# Redesigning a nanobody against a cyclic nucleotide-binding domain

A tyrosine on one of the target's strands sits beside a pair of helices, where the starting nanobody rests a phenylalanine. The target is a cyclic nucleotide-binding domain-containing protein from Nocardioidaceae.

Target sequence: MRRDRFAPDPETIARLKELSGLNDNDVQKVAELGRLVHLPDSWSLILETTPADAAYYILEGEVSVRRGGEEVATLGPGTFIGEAAIMNHSIRSAAVVTKTEVTALNFTPESGRELVAAVPSIGEAIAEADAERTADNAGE

Starting nanobody: QVQLVETGGGLVQPGGSLRLSCTASGFISSFGRMTWYRQAPGKQRELVAVIYTFSGSTNYTDSVRGRFTISRDNTKNMVYLQMNSLKPEDTAVYYCNVAGLSSWGQGTQVTVSS

The two are predicted to dock like this:
């Protein structure tokens, strides 16, 4: 598929701006770097204890976060899932499975690094969340 | 289970101030926005304020604009609502939420009366 011939969908741009609060320039960059995906319910986005190879920003729908087979949270639009793929962490701390049909922006480790470079405020939020999670693990 | 805990409510005179706090146990915050809602007796829960963690921008419902300030402490993973110039119509149970979390905390009661 030739992606250079298609601008990001205006509905995706509007939804991303609504959820993220980013300015128009940054929203455009996020939409260009991400791949829009549509996932059925009960789809495994992230498996516990697997290599980090994808991250997702949820635009529509809900996902179940599970640890040890138990649901610990349900997350929906405006959530960035799998940030470990961007932070080069080798081990996932939880599995993530769709509960509904989900629309999301998908990032590879490469496009995730480009995202952080292009929109530093996202990188700061991800690094901050990662530092807190690391501190919590150490206190266990 | 991730749980939201709201604190800081209380009884205050008109014109007074309160600062509400919200924490999430087990919370890993890469969320794109955080919100405060309120619910008065017999009324529907209404949006009060939003902060977008990725941009730092904020927005407010008209009835509180200029009086309330939503903020975030990134080092403590906390969200705050500073409420100034409180009015009797601000009396409600206040709830925080984060984008994508479908569960609610117990809330914190704010009562403004002379």
């Amino acid at each position: 598929m030739r992606r250079d011939r298609f601008a990001p969908d205006p509905e995706t741009i509007a939804r991303l701006k609504e959820l993220s609060g980013l300015n128009d320039n940054d929203v455009q960059k996020v939409a260009e770097l991400g791949r829009l995906v549509h996932l059925p319910d009960s789809w495994s986005l992230i498996l516990e204890t697997t290599p980090a190879d994808a991250a997702y920003y949820i635009l529509e729908g809900e996902v179940s976060v599970r640890r040890g087979g138990e649901e610990v949270a349900t997350l929906g639009p405006g959530t960035f899932i799998g940030e470990a793929a961007i932070m080069n962490h080798s081990i996932r701390s939880a599995a993530v499975v769709t509960k509904t049909e989900v629309t999301a922006l998908n990032f590879t480790p490469e496009s995730g690094r480009e995202l952080v470079a292009a929109v530093p405020s996202i990188g700061e939020a991800i690094a901050e969340a990662d530092a807190e999670r690391t501190a919590d693990n150490a206190g266990e | 289970q991730v749980q939201l805990v709201e604190t800081g409510g209380g009884l205050v005179q008109p014109g007074g101030s309160l600062r509400l706090s919200c924490t999430a146990s087990g919370f890993i915050s890469s969320f794109g926005r955080m919100t405060w809602y309120r619910q008065a007796p017999g009324k529907q829960r209404e949006l009060v304020a939003v902060i977008y963690t990725f941009s730092g921008s904020t927005n407010y419902t008209d009835s509180v604009r200029g009086r309330f300030t939503i903020s975030r402490d990134n080092t403590k993973n906390m969200v705050y609502l500073q409420m100034n110039s409180l009015k009797p119509e601000d009396t409600a149970v206040y709830y925080c939420n984060v984008a994508g979390l479908s569960s609610w905390g117990q809330g914190t009661q704010v009562t403004v009366s002379s």

All structures and outcomes here are computed from models of the interface, not measured. Numbering is sequential along each chain, not by an antibody scheme. Each round mutates the nanobody's best design so far, called the reference.

## Round 1: p.Ala99Val

Ala99 in CDR3 hydrogen-bonds through its backbone to target Thr79. Would p.Ala99Val be predicted to bind more weakly than the reference, or more strongly?

More weakly, the model predicts. No reliable pose emerges, but a branched side chain may crowd this close backbone contact.

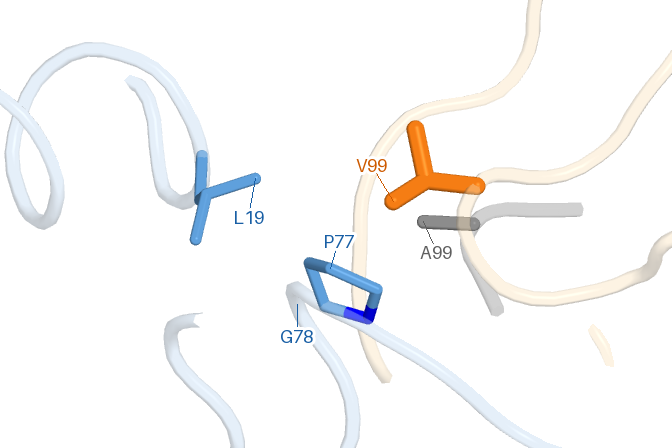
Mutation p.Ala99Val near Leu19, Pro77 and Gly78, with the old side chain gray, the new one orange and target residues blue. These views use one predicted model apiece and draw its polar contacts as dashes; the text follows the consensus of the predictions, so the two can differ.

## Round 2: p.Arg33Leu/p.Phe54Tyr

Arg33 in CDR1 grazes target Glu18 and Leu19. Phe54 in CDR2 lies against target Tyr57, Ile122 and Ala125, its backbone bonded to Ser121. Is p.Arg33Leu/p.Phe54Tyr predicted to bind more strongly?

No, it appears weaker in the model, and its placement is uncertain. Burying a hydroxyl among hydrophobic residues could be costly, though either mutation may be responsible.

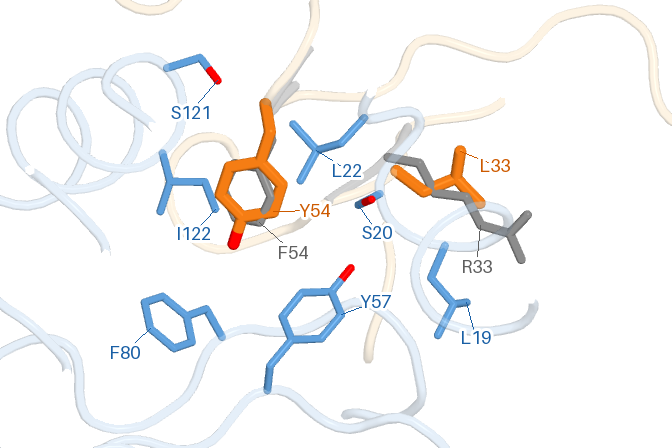
Mutations p.Arg33Leu/p.Phe54Tyr, laid onto the earlier pose, near target Leu19, Tyr57 and Ile122.

## Round 3: p.Ser29Ala/p.Gly32Met

In CDR1, Ser29 has no lasting contact, while Gly32 makes a backbone hydrogen bond with target Gly78. Does p.Ser29Ala/p.Gly32Met damage modelled binding?

It does; predicted binding suffers. The pose is unresolved, and a long methionine may not fit where the backbones meet, but its effect is not isolated.

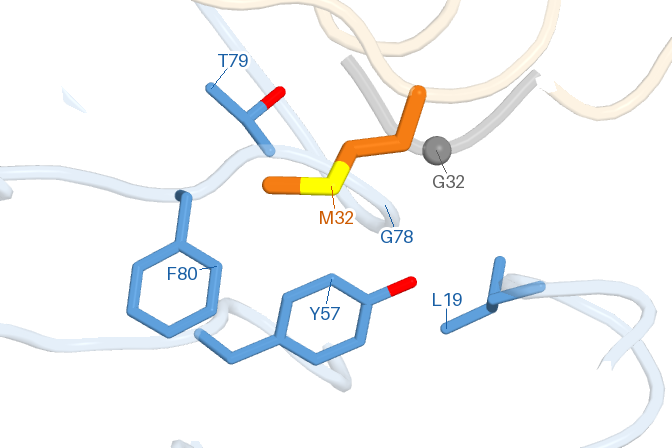
Mutation p.Gly32Met near target Gly78, Thr79 and Phe80.

## Round 4: p.Tyr52Gln/p.Ala99His

Tyr52 in CDR2 covers target Leu19, Ser20 and Gly21 and hydrogen-bonds to the Glu18 backbone. The nanobody's Ala99 bonds to target Thr79. Can p.Tyr52Gln/p.Ala99His be regarded as beneficial?

No, it is modelled as detrimental, with no dependable pose. Losing the ring or crowding position 99 could each explain it.

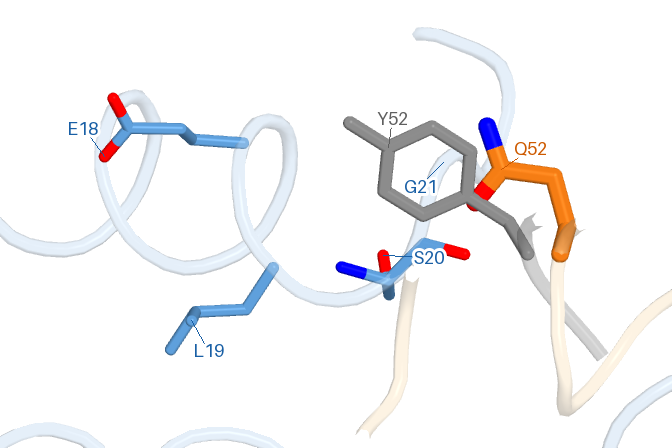
Mutation p.Tyr52Gln near target Glu18 through Gly21.

## Round 5: p.Ser29Ile/p.Tyr52Gln

The nanobody's Ser29 has no steady partner, and its Tyr52 spans target Glu18 through Gly21. Would p.Ser29Ile/p.Tyr52Gln be expected to bind more weakly or more strongly?

More weakly, by prediction. The model cannot place it firmly. Glutamine at 52 is the common suspect with round 4, though it is never tested alone.

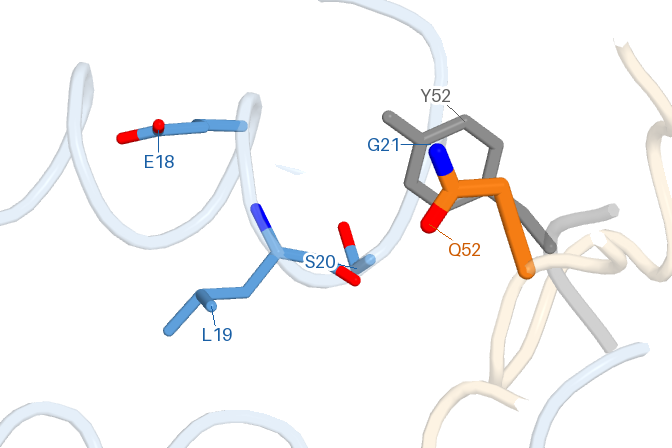
Mutation p.Tyr52Gln beside target Leu19, Ser20 and Gly21.

## Round 6: p.Tyr52Val

Tyr52 offers that same target stretch both a ring and a hydrogen bond. Is p.Tyr52Val alone predicted to bind more strongly?

No, it is computed to be weaker. Its contacts are uncertain, but valine is hydrophobic, so the missing quality is probably tyrosine's reach, flat face or hydroxyl.

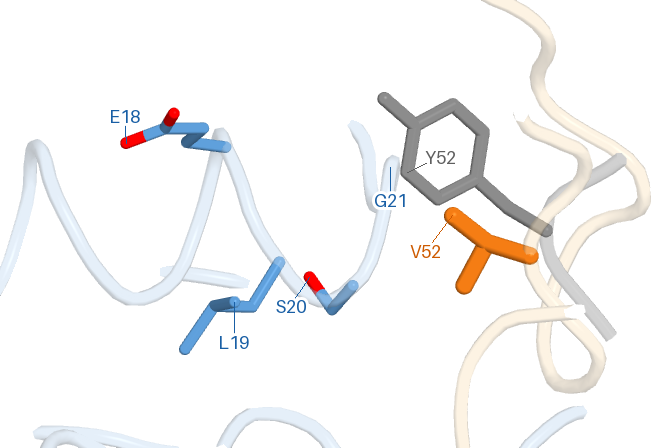
Mutation p.Tyr52Val near target Glu18 through Gly21.

## Round 7: p.Phe31Met

Phe31 in CDR1 only brushes target Gly78. Does p.Phe31Met harm modelled binding?

It doesn't; predicted binding holds steady and the reference stays. The pose is uncertain, but the ring seems dispensable here.

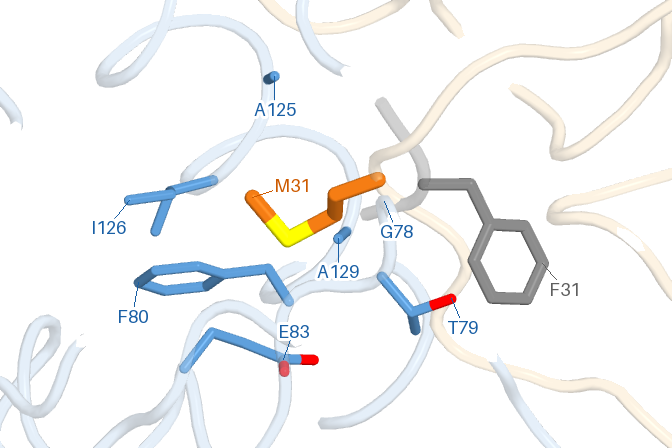
Mutation p.Phe31Met near target Gly78, Phe80 and Ile126.

## Round 8: p.Phe31Val/p.Gly32Leu

The nanobody's Phe31 skims target Gly78, to which its Gly32 is backbone-bonded. Can p.Phe31Val/p.Gly32Leu be considered helpful?

No, it is predicted to be detrimental, and no clear pose results. Leucine may be too bulky at 32, though valine could contribute.

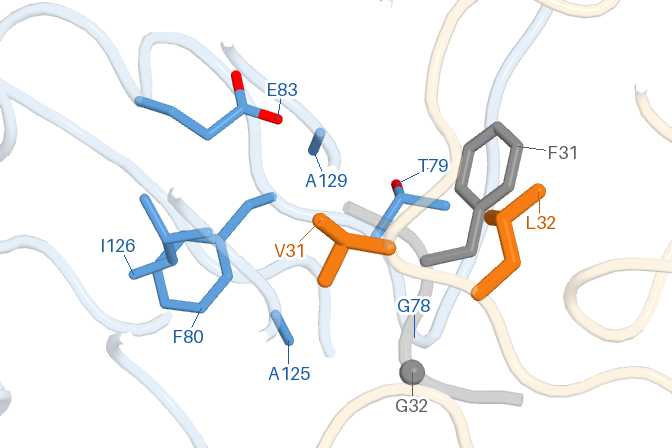
Mutations p.Phe31Val/p.Gly32Leu near target Gly78, Thr79 and Phe80.

## Round 9: p.Gly100Tyr

Gly100 in CDR3 pairs its backbone with target Gly76. Would p.Gly100Tyr weaken or strengthen predicted binding?

Weaken it, the prediction says. The pose is unsettled; this approach to a target loop may need glycine's small size or flexibility.

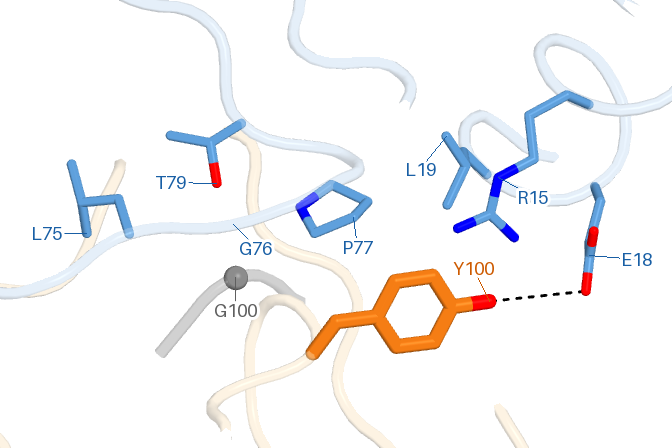
Mutation p.Gly100Tyr near target Leu75, Gly76 and Pro77.

## Round 10: p.Phe31Val/p.Gly32Thr

Again, the nanobody's Phe31 brushes target Gly78 and its Gly32 bonds to it. Is p.Phe31Val/p.Gly32Thr predicted to bind more strongly?

No, it appears comparable in the model and is not kept. Its pose is uncertain, but only position 32 differs from round 8, suggesting that smaller, polar threonine is accommodated better than leucine.

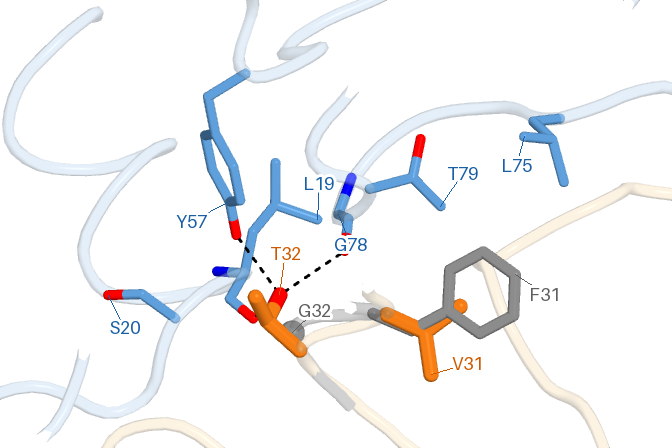
Mutations p.Phe31Val/p.Gly32Thr near target Tyr57, Gly78 and Thr79.

## Round 11: p.Arg33Val

The nanobody's Arg33 lightly touches target Glu18 and Leu19. Does p.Arg33Val damage predicted binding?

It does, in the model, which finds no trustworthy pose. Valine, like leucine in round 2, removes a side chain able to hydrogen-bond, and that may matter here.

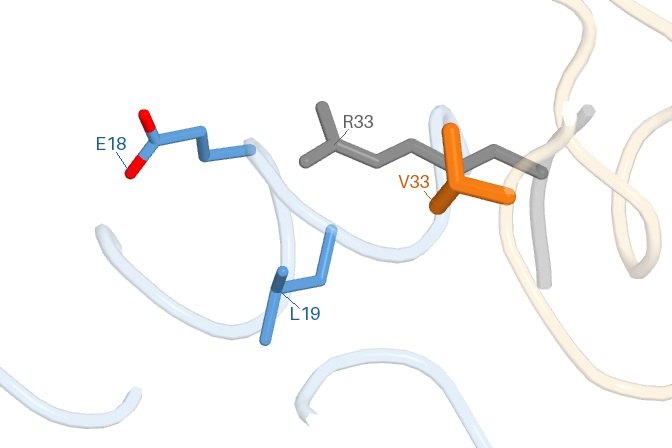
Mutation p.Arg33Val near target Glu18 and Leu19.

## Round 12: p.Ser55Ala

Ser55 in CDR2 hydrogen-bonds to the backbone of target Gly21 and leans on Leu22. Can p.Ser55Ala be regarded as beneficial?

Yes, it is predicted to help, and it becomes the reference. Ala55 nestles against both target residues without the bond. A methyl group probably suits the leucine's surroundings better than a hydroxyl that must shed water.

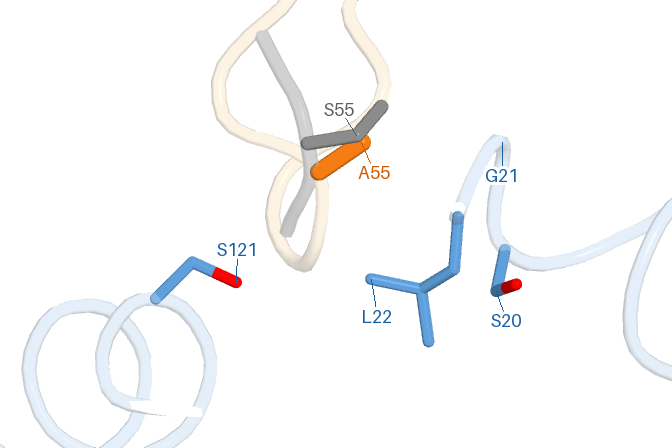
Mutation p.Ser55Ala near target Gly21 and Leu22.

## Round 13: p.Ser30Phe

Ser30 in CDR1 just reaches target Ala129 and Glu132. Would p.Ser30Phe be expected to bind more weakly or more strongly?

Far more weakly, by prediction. No convincing pose remains; a large ring may collide with this partly charged helix face.

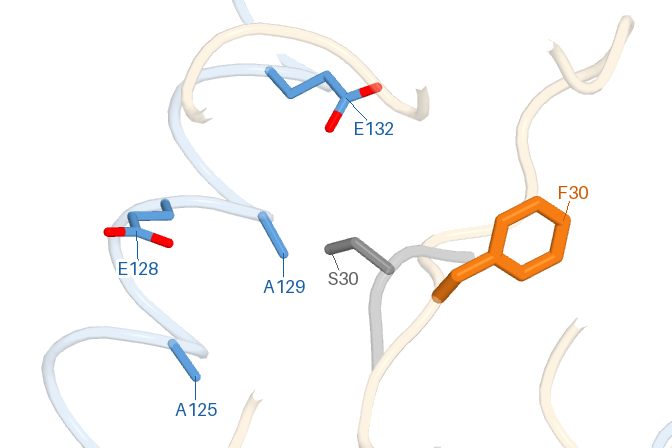
Mutation p.Ser30Phe near target Glu128, Ala129 and Glu132.

## Round 14: p.Tyr52Ser/p.Ala55Asp

The nanobody's Tyr52 now rests on target Leu19 through Gly21, and its Ala55 on Gly21 and Leu22. Is p.Tyr52Ser/p.Ala55Asp predicted to bind more strongly?

No, it is modelled as far weaker and cannot be placed reliably. Removing the ring and setting a charge beside leucine are both plausible causes.

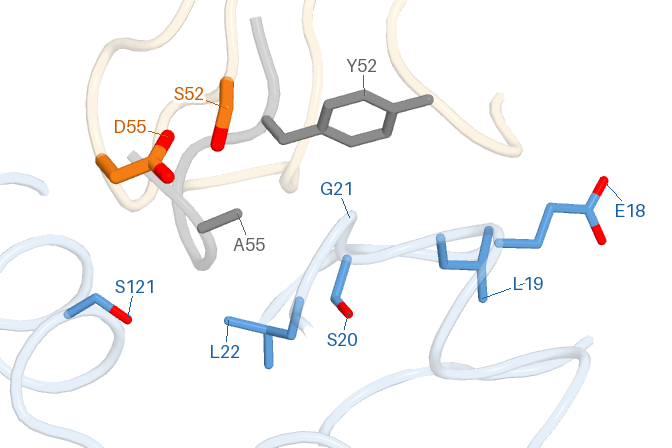
Mutations p.Tyr52Ser/p.Ala55Asp near target Glu18 through Leu22.

## Round 15: p.Phe31Leu/p.Phe54Trp

In the current reference, Phe31 contacts target Phe80, Ala125, Ile126 and Ala129. Phe54 meets target Ser20, Leu22, Tyr57, Phe80 and Ile122, with its backbone bond to Ser121. Does p.Phe31Leu/p.Phe54Trp damage modelled binding?

It doesn't; predicted binding improves, and both mutations carry forward. Leu31 keeps the old contacts and adds target Glu83. Trp54 keeps all but Leu22, and the nanobody's Phe27 gains target Val65. A smaller aliphatic residue and a larger ring may together fill this hydrophobic patch better, but neither earns separate credit.

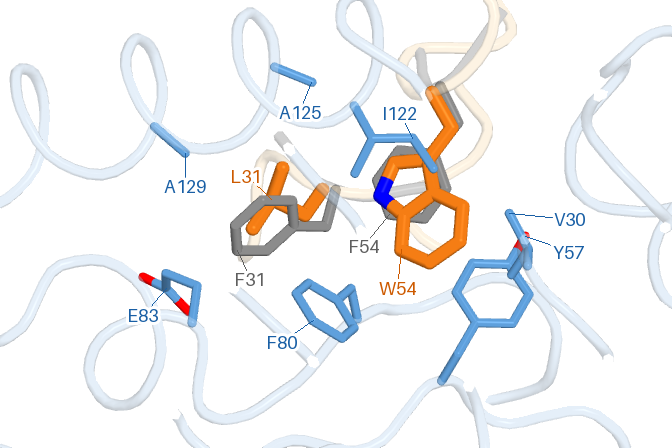
Mutations p.Phe31Leu/p.Phe54Trp near target Tyr57, Phe80, Ile122 and Ala125.

## Round 16: p.Ala99Thr

The nanobody's Ala99 still bonds through its backbone to target Thr79. Can p.Ala99Thr be considered beneficial?

No, it is computed to be detrimental. The new threonine only grazes target Pro77 and Thr79, the bond disappears, and the nanobody's Leu101 loses target Leu75. Together with valine and histidine, this suggests that larger side chains displace CDR3.

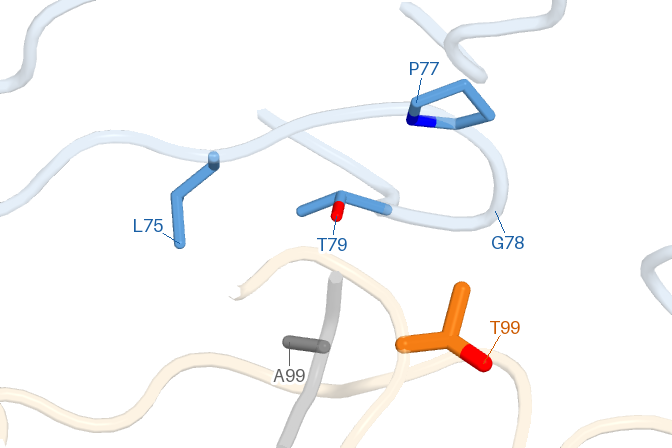
Mutation p.Ala99Thr near target Leu75, Pro77 and Thr79.

## Round 17: p.Arg33Asn

The nanobody's Arg33 now lies against target Leu19. Would p.Arg33Asn be predicted to bind more weakly or more strongly?

More strongly, the model predicts, and it becomes the reference. Asn33 hydrogen-bonds to the backbone of target Leu19. A short amide appears well placed for this bond, which leucine and valine side chains cannot make.

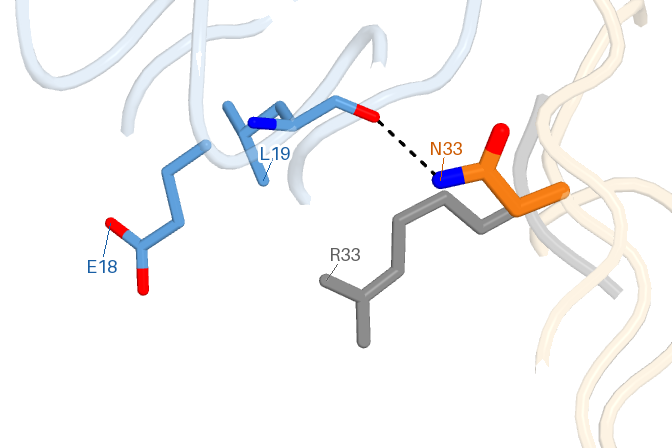
Mutation p.Arg33Asn near target Glu18 and Leu19.

## Round 18: p.Ser57Thr/p.Ser102Val

Ser57 in CDR2 skims target Gly21, and Ser102 in CDR3 now makes only glancing contact with target Glu62 and Thr74. Is p.Ser57Thr/p.Ser102Val predicted to bind more strongly?

Yes, it appears stronger in the model, and both are kept. Thr57 remains peripheral, while Val102 presses on target Glu62, Thr74 and Leu75 and pairs backbones with Thr74. The nanobody's Gln1 gains a bond to the target's Glu71 backbone, and its Leu31 loses Glu83. Valine's preference for strands may help, though the mutations are not separated.

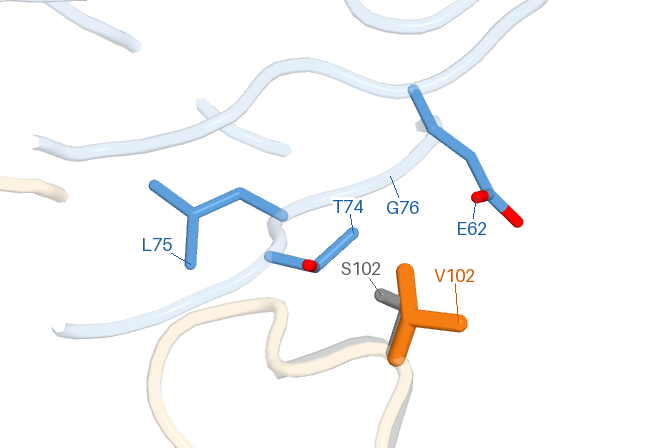
Mutation p.Ser102Val near target Glu62, Thr74 and Leu75.

## What does this target want from a binder?

The best design is that of round 18, carrying p.Phe31Leu/p.Arg33Asn/p.Phe54Trp/p.Ser55Ala/p.Ser57Thr/p.Ser102Val. It is predicted to bind far better than the start, with a confidently modelled interface.

Final nanobody: QVQLVETGGGLVQPGGSLRLSCTASGFISSLGNMTWYRQAPGKQRELVAVIYTWAGTTNYTDSVRGRFTISRDNTKNMVYLQMNSLKPEDTAVYYCNVAGLVSWGQGTQVTVSS

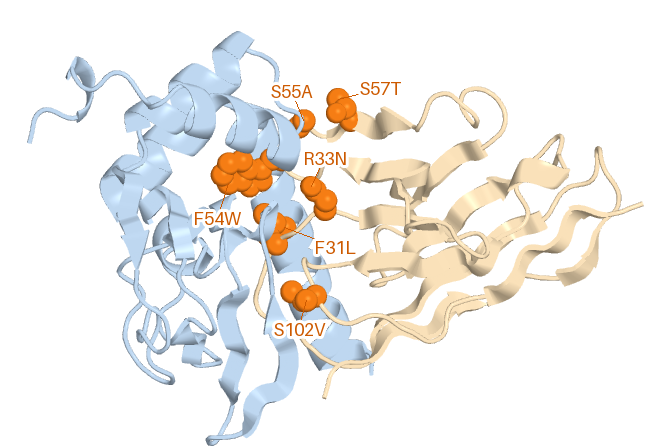
The whole final complex, with the target pale blue, the nanobody pale orange and side chains that differ from the start as orange spheres.

The predictions favor hydrophobic side chains around target Phe80, supplied together by the nanobody's Leu31, toward Ile126, and Trp54, toward Val30, Tyr57 and Ile122. Along target Leu19 through Leu22, they favor a tyrosine ring at nanobody position 52, a short hydrogen-bonding amide at 33 and a small nonpolar residue at 55.

They also favor backbone pairing, with the nanobody's Val2, Leu31, Gly100 and Val102 bonded to target Val72, Phe80, Gly76 and Thr74, respectively. Alanine at 99 and glycine at 100 appear to let CDR3 lie close, so that Leu101 and Val102 can cover target Leu75.

On the nanobody, the predictions argue against bulk at 30, 99 and 100, valine at 33, and losing the tyrosine at 52. Large hydrophobic residues at 32 and a charge at 55 also look unfavorable, though that evidence comes only from paired mutations.